# Recognition of a loop-rich surface on an actinomycete endoribonuclease

The surface covered by the binder on this endoribonuclease from Actinomycetes consisted mostly of loops. One, near the amino terminus, offered exposed backbone and small hydrophobic patches. Another, following a helix, presented acidic side chains and a tryptophan. A 71-residue minibinder lay across them with its fourth strand, flanked by its first helix and nearby loops.

Target sequence: MIQRWNPETVAAPIGPYSHLVRVPADHELVVVSGQIGVLPDGELAGPDAESQTRALLGNLERLLEASGAGPEHLVKVFSMLSGTEHLAGFRTAMRETFTRWYPEADWPAQSLIVVAALARPELVVEVEALIAVPRAV

Starting binder sequence: SLKDRPIPADVMAKAMKSGELVIRLLGVKLSDARIKIEPEDHPNRYTVTITFGDEEKVYMYNDKKRTIWEV

A model of the two together, with the target as the first chain:
Amino acid sequence: MIQRWNPETVAAPIGPYSHLVRVPADHELVVVSGQIGVLPDGELAGPDAESQTRALLGNLERLLEASGAGPEHLVKVFSMLSGTEHLAGFRTAMRETFTRWYPEADWPAQSLIVVAALARPELVVEVEALIAVPRAV
Amino acid sequence: SLKDRPIPADVMAKAMKSGELVIRLLGVKLSDARIKIEPEDHPNRYTVTITFGDEEKVYMYNDKKRTIWEV
């Protein structure tokens, strides 16, 4: 079972993430390319970080399903914003989805950075992820 | 209701410490803020309400996982 915990020797995490995630040896890694805020038809969900984050989390959920996995298999997310003005909208969408995905607060690991730009100027958020799936025997 | 349960002293201390970390992250002086901790209708959850000036921010604390996040 994937284990998530916060050792007492480090300050409690502030936000929906865990300090440590342990993946058992009977799991295999699935790497998720950076997801952007486009809908399944390729249309941008909106100009703002909240809309784009909600859409890309929908994409991530679909990729989890395609991998035979669920949110409990998410090991780490790495988030990139194109400006600090996008933090509030990003956090709103992340909190909304993660409280639904993790009702017992078993959050994956997370990093969040603000970058100078993403691949296109209309893109304001991008999230990549690591998934651990039980090996097929 | 689990909302009426007493808060164990060790839980109170940990939740207060987590609330103080949030206050510092917000850039607010500890002396300018107040923390109220209340049990939730879930055995491991507590609301941590932080007030300073005219502002109020509500966080959730899970004592089993030792994590605090904004509601």
């Amino acid at each position: 079972m994937i284990q998530r915990w916060n050792p007492e020797t480090v300050a409690a995490p502030i936000g929906p993430y865990s300090h440590l995630v342990r993946v058992p040896a009977d799991h295999e890694l699935v790497v998720v390319s950076g997801q952007i805020g486009v809908l399944p038809d390729g249309e941008l969900a909106g100009p703002d970080a909240e809309s784009q984050t909600r859409a890309l989390l929908g994409n991530l959920e679909r990729l989890l399903e395609a991998s035979g996995a669920g949110p409990e298999h998410l090991v780490k997310v790495f988030s990139m914003l194109s400006g600090t003005e996008h933090l509030a909208g990003f956090r709103t969408a992340m909190r909304e989805t993660f409280t639904r995905w993790y009702p017992e607060a078993d959050w994956p690991a997370q990093s969040l950075i603000v970058v100078a730009a993403l691949a296109r100027p209309e893109l304001v958020v991008e999230v990549e992820a690591l998934i651990a799936v039980p090996r097929a025997v | 209701s689990l909302k009426d349960r007493p808060i164990p002293a060790d839980v109170m201390a940990k939740a207060m410490k987590s609330g103080e970390l949030v206050i510092r992250l917000l850039g607010v002086k500890l002396s300018d803020a107040r923390i109220k901790i209340e049990p939730e209708d879930h055995p491991n959850r507590y609301t941590v309400t932080i007030t300073f000036g005219d502002e109020e921010k509500v966080y959730m604390y899970n004592d089993k996982k030792r994590t605090i996040w904004e509601v």

All structures and outcomes here were computed, and none was checked by experiment. Each mutant was made from the current lead, the best design so far, and compared with it.

## The fourth strand and the binder's tail

The first mutant, Val71→Met, altered the binder's last residue, which only grazed target Arg95. Predicted affinity fell. The mutant could not be placed reliably on the target, and so faint an original contact did not explain the loss.

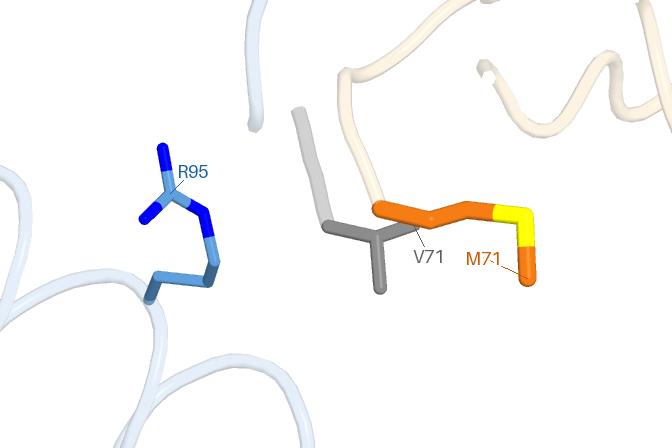
Val71→Met near target Arg95, with the old side chain in gray, the new one in orange and the target in blue. Only one of the repeated predictions is pictured each time, with dashes for its possible hydrogen bonds; the discussion ignores those that don't recur across predictions.

Arg66→Gln and Trp69→Val came together. Binder Arg66 had hydrogen-bonded to the backbone of target Pro7 and Val10 and rested against Glu8 and Ala12, while Trp69 lay on target Gly15, Ala105 and Trp107. The pair was predicted to bind far more weakly. No dependable complex emerged; lost hydrogen bonds, lost aromatic surface or both may have been responsible.

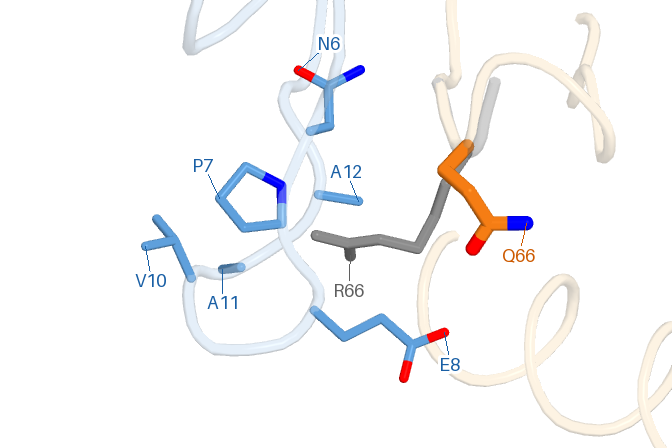
Arg66→Gln, laid onto the earlier design's pose, beside target Pro7, Glu8, Val10 and Ala12.

Thr67→Val replaced a binder residue that both touched and hydrogen-bonded to target Trp107. Predicted affinity rose, and this mutant became the current lead. Valine gave up the hydrogen bond but packed against target Pro13 as well as Trp107. A methyl group probably suited the space between these rings better than a hydroxyl, which is costly to withdraw from water.

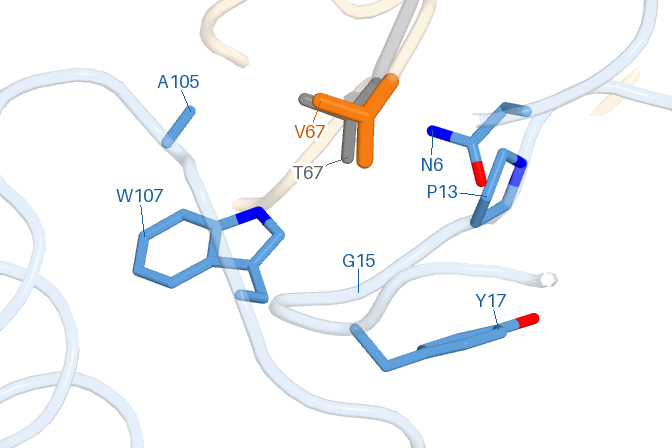
Thr67→Val among target Pro13, Tyr17, Ala105 and Trp107.

Arg66→Leu changed the arginine that, in the new lead, hydrogen-bonded to the backbone of target Asn6, Pro7 and Val10. The predicted loss was large, and the binding mode became uncertain. Leucine's side chain cannot form hydrogen bonds, so it may have left this polar loop without partners.

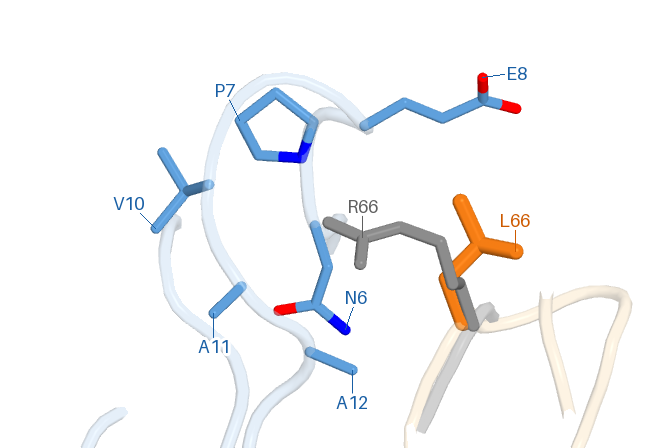
Arg66→Leu beside target Asn6, Pro7, Glu8 and Val10.

The next mutant combined Ile68→Gln with Trp69→Asn. Binder Ile68 had paired its backbone with those of target Pro13 and Gly15 and leaned on Ile14; Trp69 had covered target Gly15, Ala105 and Trp107. Predicted affinity was much lower, with no trustworthy pose. Polar amides plausibly made poor replacements for hydrophobic packing, although their separate effects were unresolved.

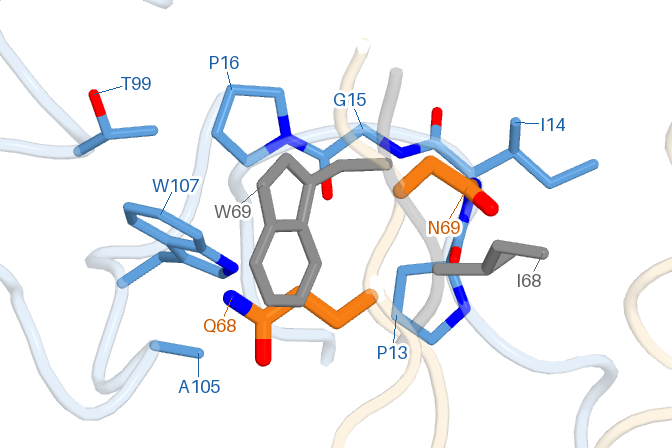
Ile68→Gln and Trp69→Asn, laid onto the earlier design's pose, with target Ile14, Gly15, Ala105 and Trp107.

Glu70→Tyr exchanged a binder residue in only marginal contact with target Arg95. The mutant was far inferior by the score and had no well-defined placement. Removing a negative charge near arginine could have mattered, but the contacts did not account for so large a change.

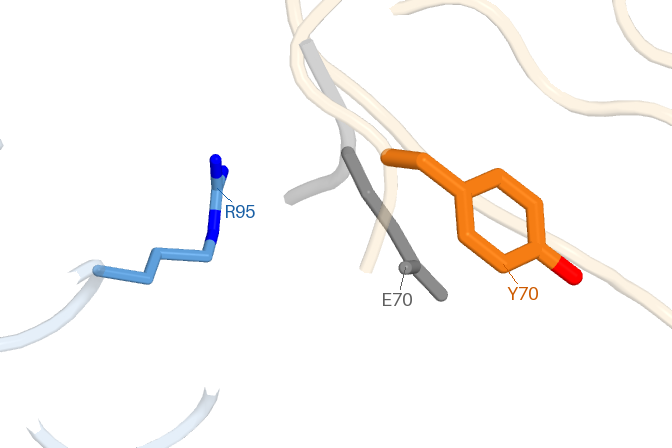
Glu70→Tyr near target Arg95.

## Along the target's amino-terminal loop

Arg66→His again replaced the binder's hydrogen-bond donor to the backbone of target Asn6, Pro7 and Val10. Predicted affinity was essentially unchanged, and the current lead kept arginine. Histidine lay against target Asn6, Glu8 and Ala12 without those bonds. Elsewhere, binder Lys14 gained a salt bridge to target Glu8 and binder Arg45 a hydrogen bond to the target's Pro103 backbone, while binder Asn62 left target Ala105. Ring packing and the new polar contacts apparently offset the losses.

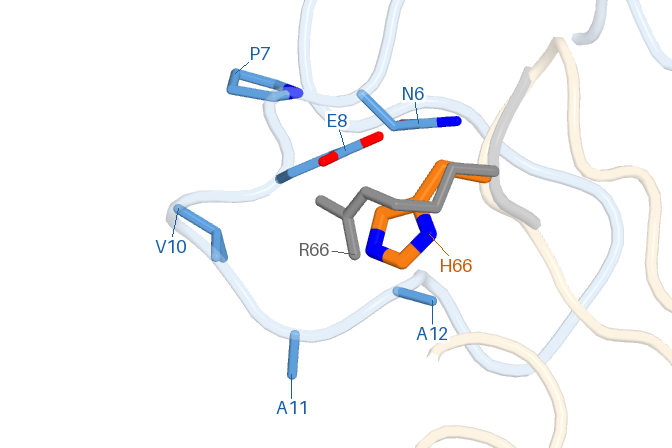
Arg66→His beside target Asn6, Glu8 and Ala12.

Val22→Gly and Arg66→Lys together altered the binder helix where it met target Ile14 and the strand where it bonded to the loop's backbone. Predicted affinity fell steeply, leaving no reliable arrangement to inspect. Glycine removes packing and can loosen a helix, while lysine keeps arginine's charge without its flat hydrogen-bonding group. Either could have caused the decline.

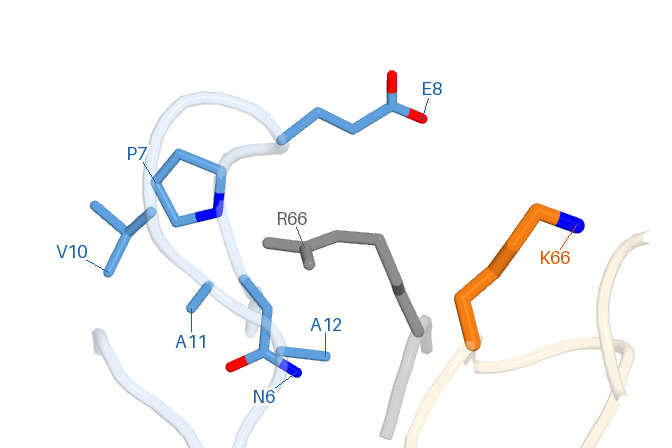
Arg66→Lys beside target Asn6, Pro7, Glu8 and Val10.

Leu21→Ile reshaped a binder helix residue that rested on target Ala11. This mutant was predicted to bind more weakly. Isoleucine contacted target Ile14 instead, where its branched bulk may have fitted awkwardly, since binder Val22, Leu25 and Ile68 already gathered there.

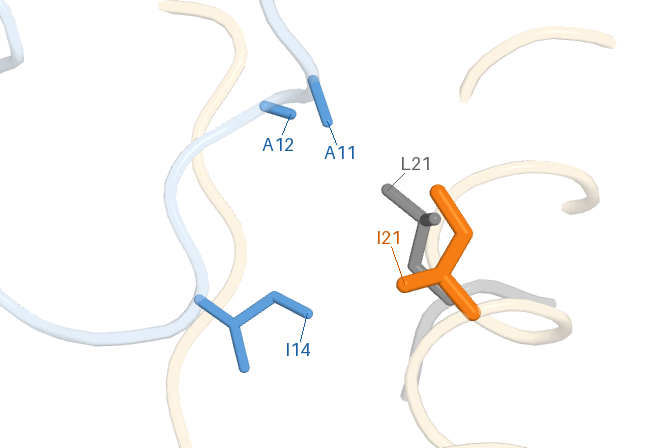
Leu21→Ile with target Ala11, Ala12 and Ile14.

Ile68→Gln was then made alone, at the binder residue that packed against target Ile14 and paired with the neighboring backbone. A large predicted loss followed, and the pose was unresolved. This substitution was thus damaging even with Trp69 intact. Glutamine has the same backbone groups, so the pairing probably depended on a hydrophobic, strand-favoring side chain.

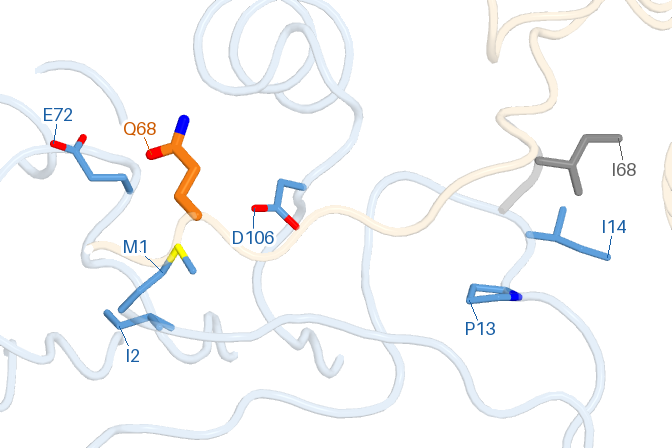
Ile68→Gln, laid onto the earlier design's pose, with target residues including Pro13 and Ile14.

Val22→Phe and Val71→Tyr enlarged two binder valines, one against target Ile14 and the other just reaching target Arg95. Predicted affinity was far lower. No convincing complex was obtained. Phenylalanine may have crowded Ile14, but enlarging position 71 had already been unfavorable, so neither substitution could be singled out.

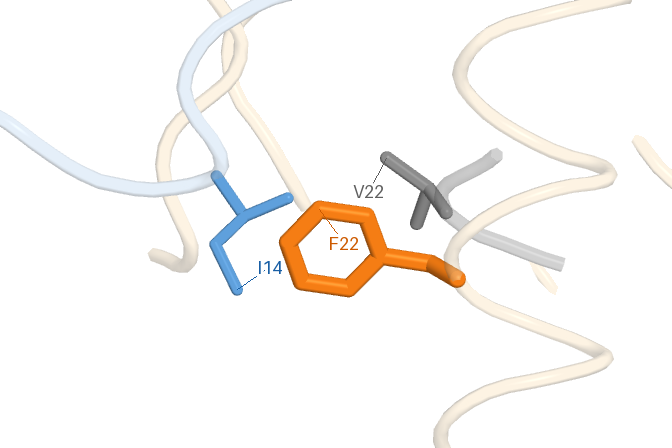
Val22→Phe beside target Ile14.

Lys14→Leu changed a binder helix residue that had no persistent contact with the target. The result was inferior by the score. Leucine likewise found no steady partner; binder Arg66 lost its bond to the target's Asn6 backbone, and binder Arg45 gained one to the Pro103 backbone. Weaker long-range attraction to target Glu8 was a possible cause, though the contacts gave no clear answer.

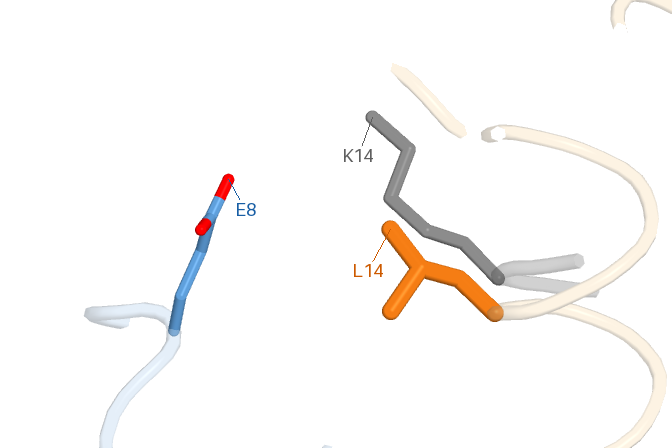
Lys14→Leu near target Glu8.

## The turn and helix beside the fourth strand

Lys65→Gln altered the binder loop leading into the strand. Lys65 had hydrogen-bonded to the target's Arg4 backbone and, through its own backbone, to Asn6; it also touched Ala105 and formed a salt bridge with Asp106. The mutant was predicted to bind more tightly and became the current lead, retaining Val67. Glutamine kept the hydrogen bonds and packing against Asp106, while binder Asn62 gained a bond to the target's Glu104 backbone. A neutral donor may have been cheaper to bury, outweighing the lost salt bridge.

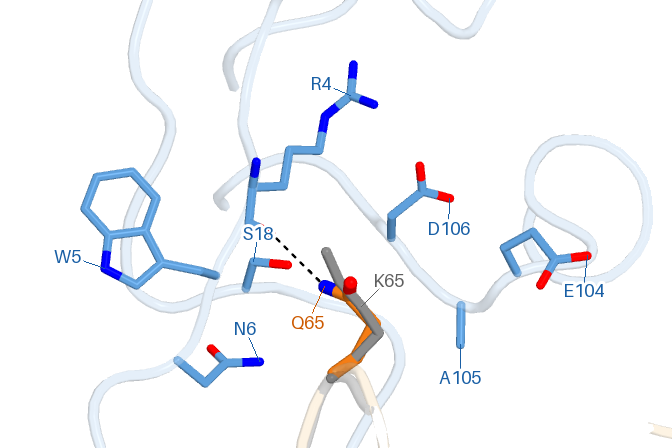
Lys65→Gln among target Arg4, Asn6, Ala105 and Asp106.

Leu21→Ile was repeated in this background, where the leucine still lay on target Ala11. Predicted affinity fell sharply. The contact again shifted to target Ile14, consistent with a poor fit for isoleucine, although this did not explain the greater penalty.

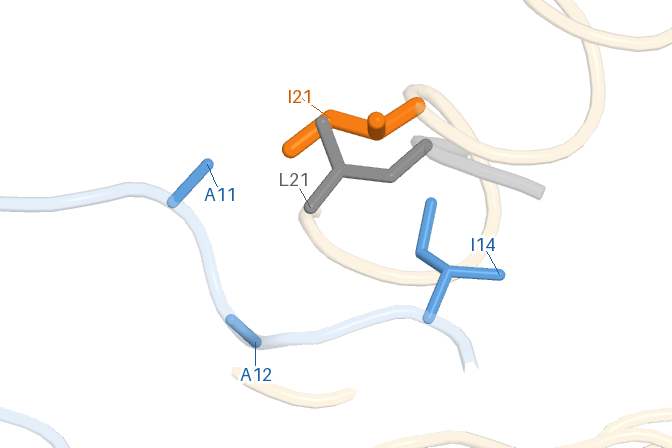
Leu21→Ile beside target Ala11, Ala12 and Ile14.

Gln65→Glu changed the binder amide that bonded to the target's Arg4 backbone and lay against Asp106. The mutant was predicted to bind much more weakly, and its position on the target was uncertain. Despite its similar shape, glutamate cannot donate a side-chain hydrogen bond and was probably repelled by Asp106.

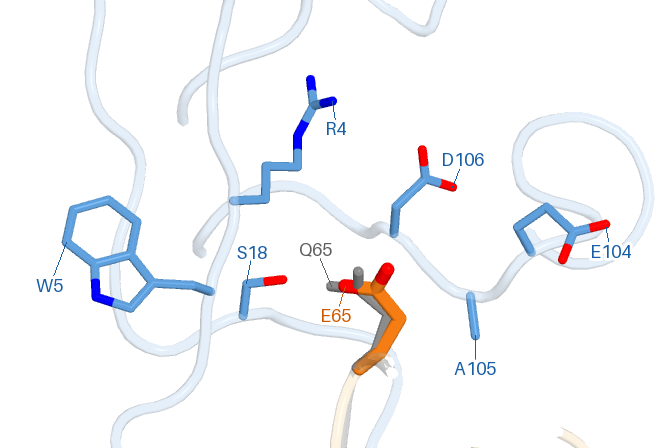
Gln65→Glu near target Arg4, Glu104 and Asp106.

Leu21→Asn and Arg66→His jointly replaced the binder's contact with target Ala11 and its donor to the backbone of Asn6, Pro7 and Val10. Predicted affinity was higher, and both substitutions were carried forward. Asn21 only brushed target Ala11 and Ile14, while His66 settled against Asn6, Glu8 and Ala12. Binder Lys14 gained packing and a salt bridge with target Glu8, and binder Arg45 bonded to the target's Pro103 backbone. Histidine alone had been neutral, hinting that asparagine helped, perhaps by leaving the loop more room. That comparison predated Gln65, however, so the gain could be assigned only to the pair.

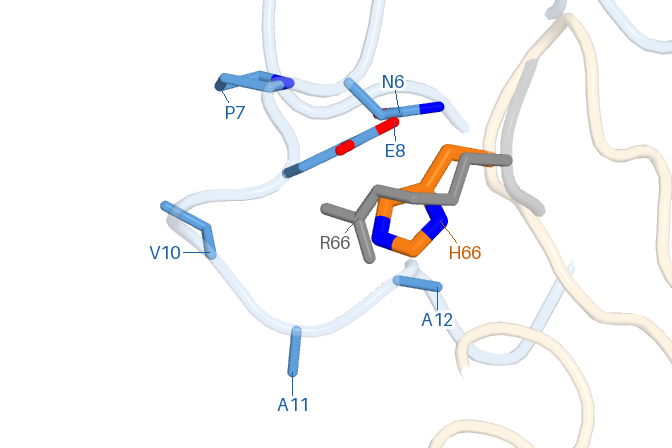
Arg66→His with target Asn6, Glu8 and Ala12.

## The interface as a whole

This last mutant was the best design overall. With Leu21→Asn, Lys65→Gln, Arg66→His and Thr67→Val, its predicted affinity was far higher than at the start, and its interface was modelled with confidence.

Final binder sequence: SLKDRPIPADVMAKAMKSGENVIRLLGVKLSDARIKIEPEDHPNRYTVTITFGDEEKVYMYNDKQHVIWEV

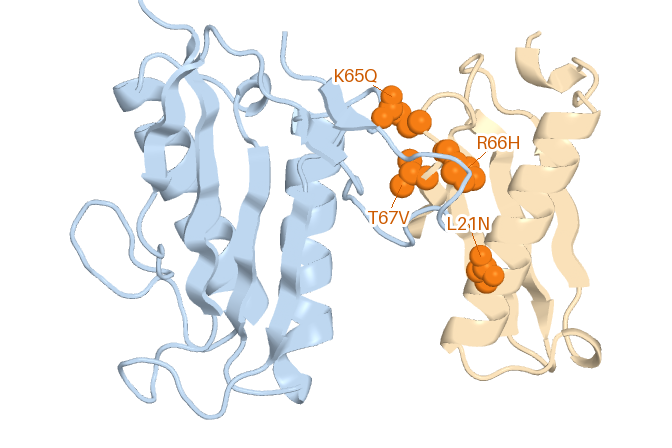
The final complex, with the target in pale blue, the binder in pale orange and side chains that differ from the start as orange spheres.

The predictions favored a hydrophobic binder strand: Val67 against target Pro13 and Trp107, Ile68 pairing with the loop's backbone, and Trp69 over target Gly15, Ala105 and Trp107. Binder Val22 and Leu25 joined Ile68 around target Ile14, although positions 22 and 69 were never varied alone and position 25 not at all.

Around this core, they favored polar groups: a neutral donor at binder position 65, histidine or arginine at 66, and lysine at 14 near target Glu8, with binder His42 and Arg45 bonding to target Glu104 and Pro103. Position 21 needed little contact when asparagine accompanied His66. They disfavored isoleucine at 21, negative charge at 65, leucine at 66, a polar amide at 68, and bulkier replacements for Glu70 or Val71.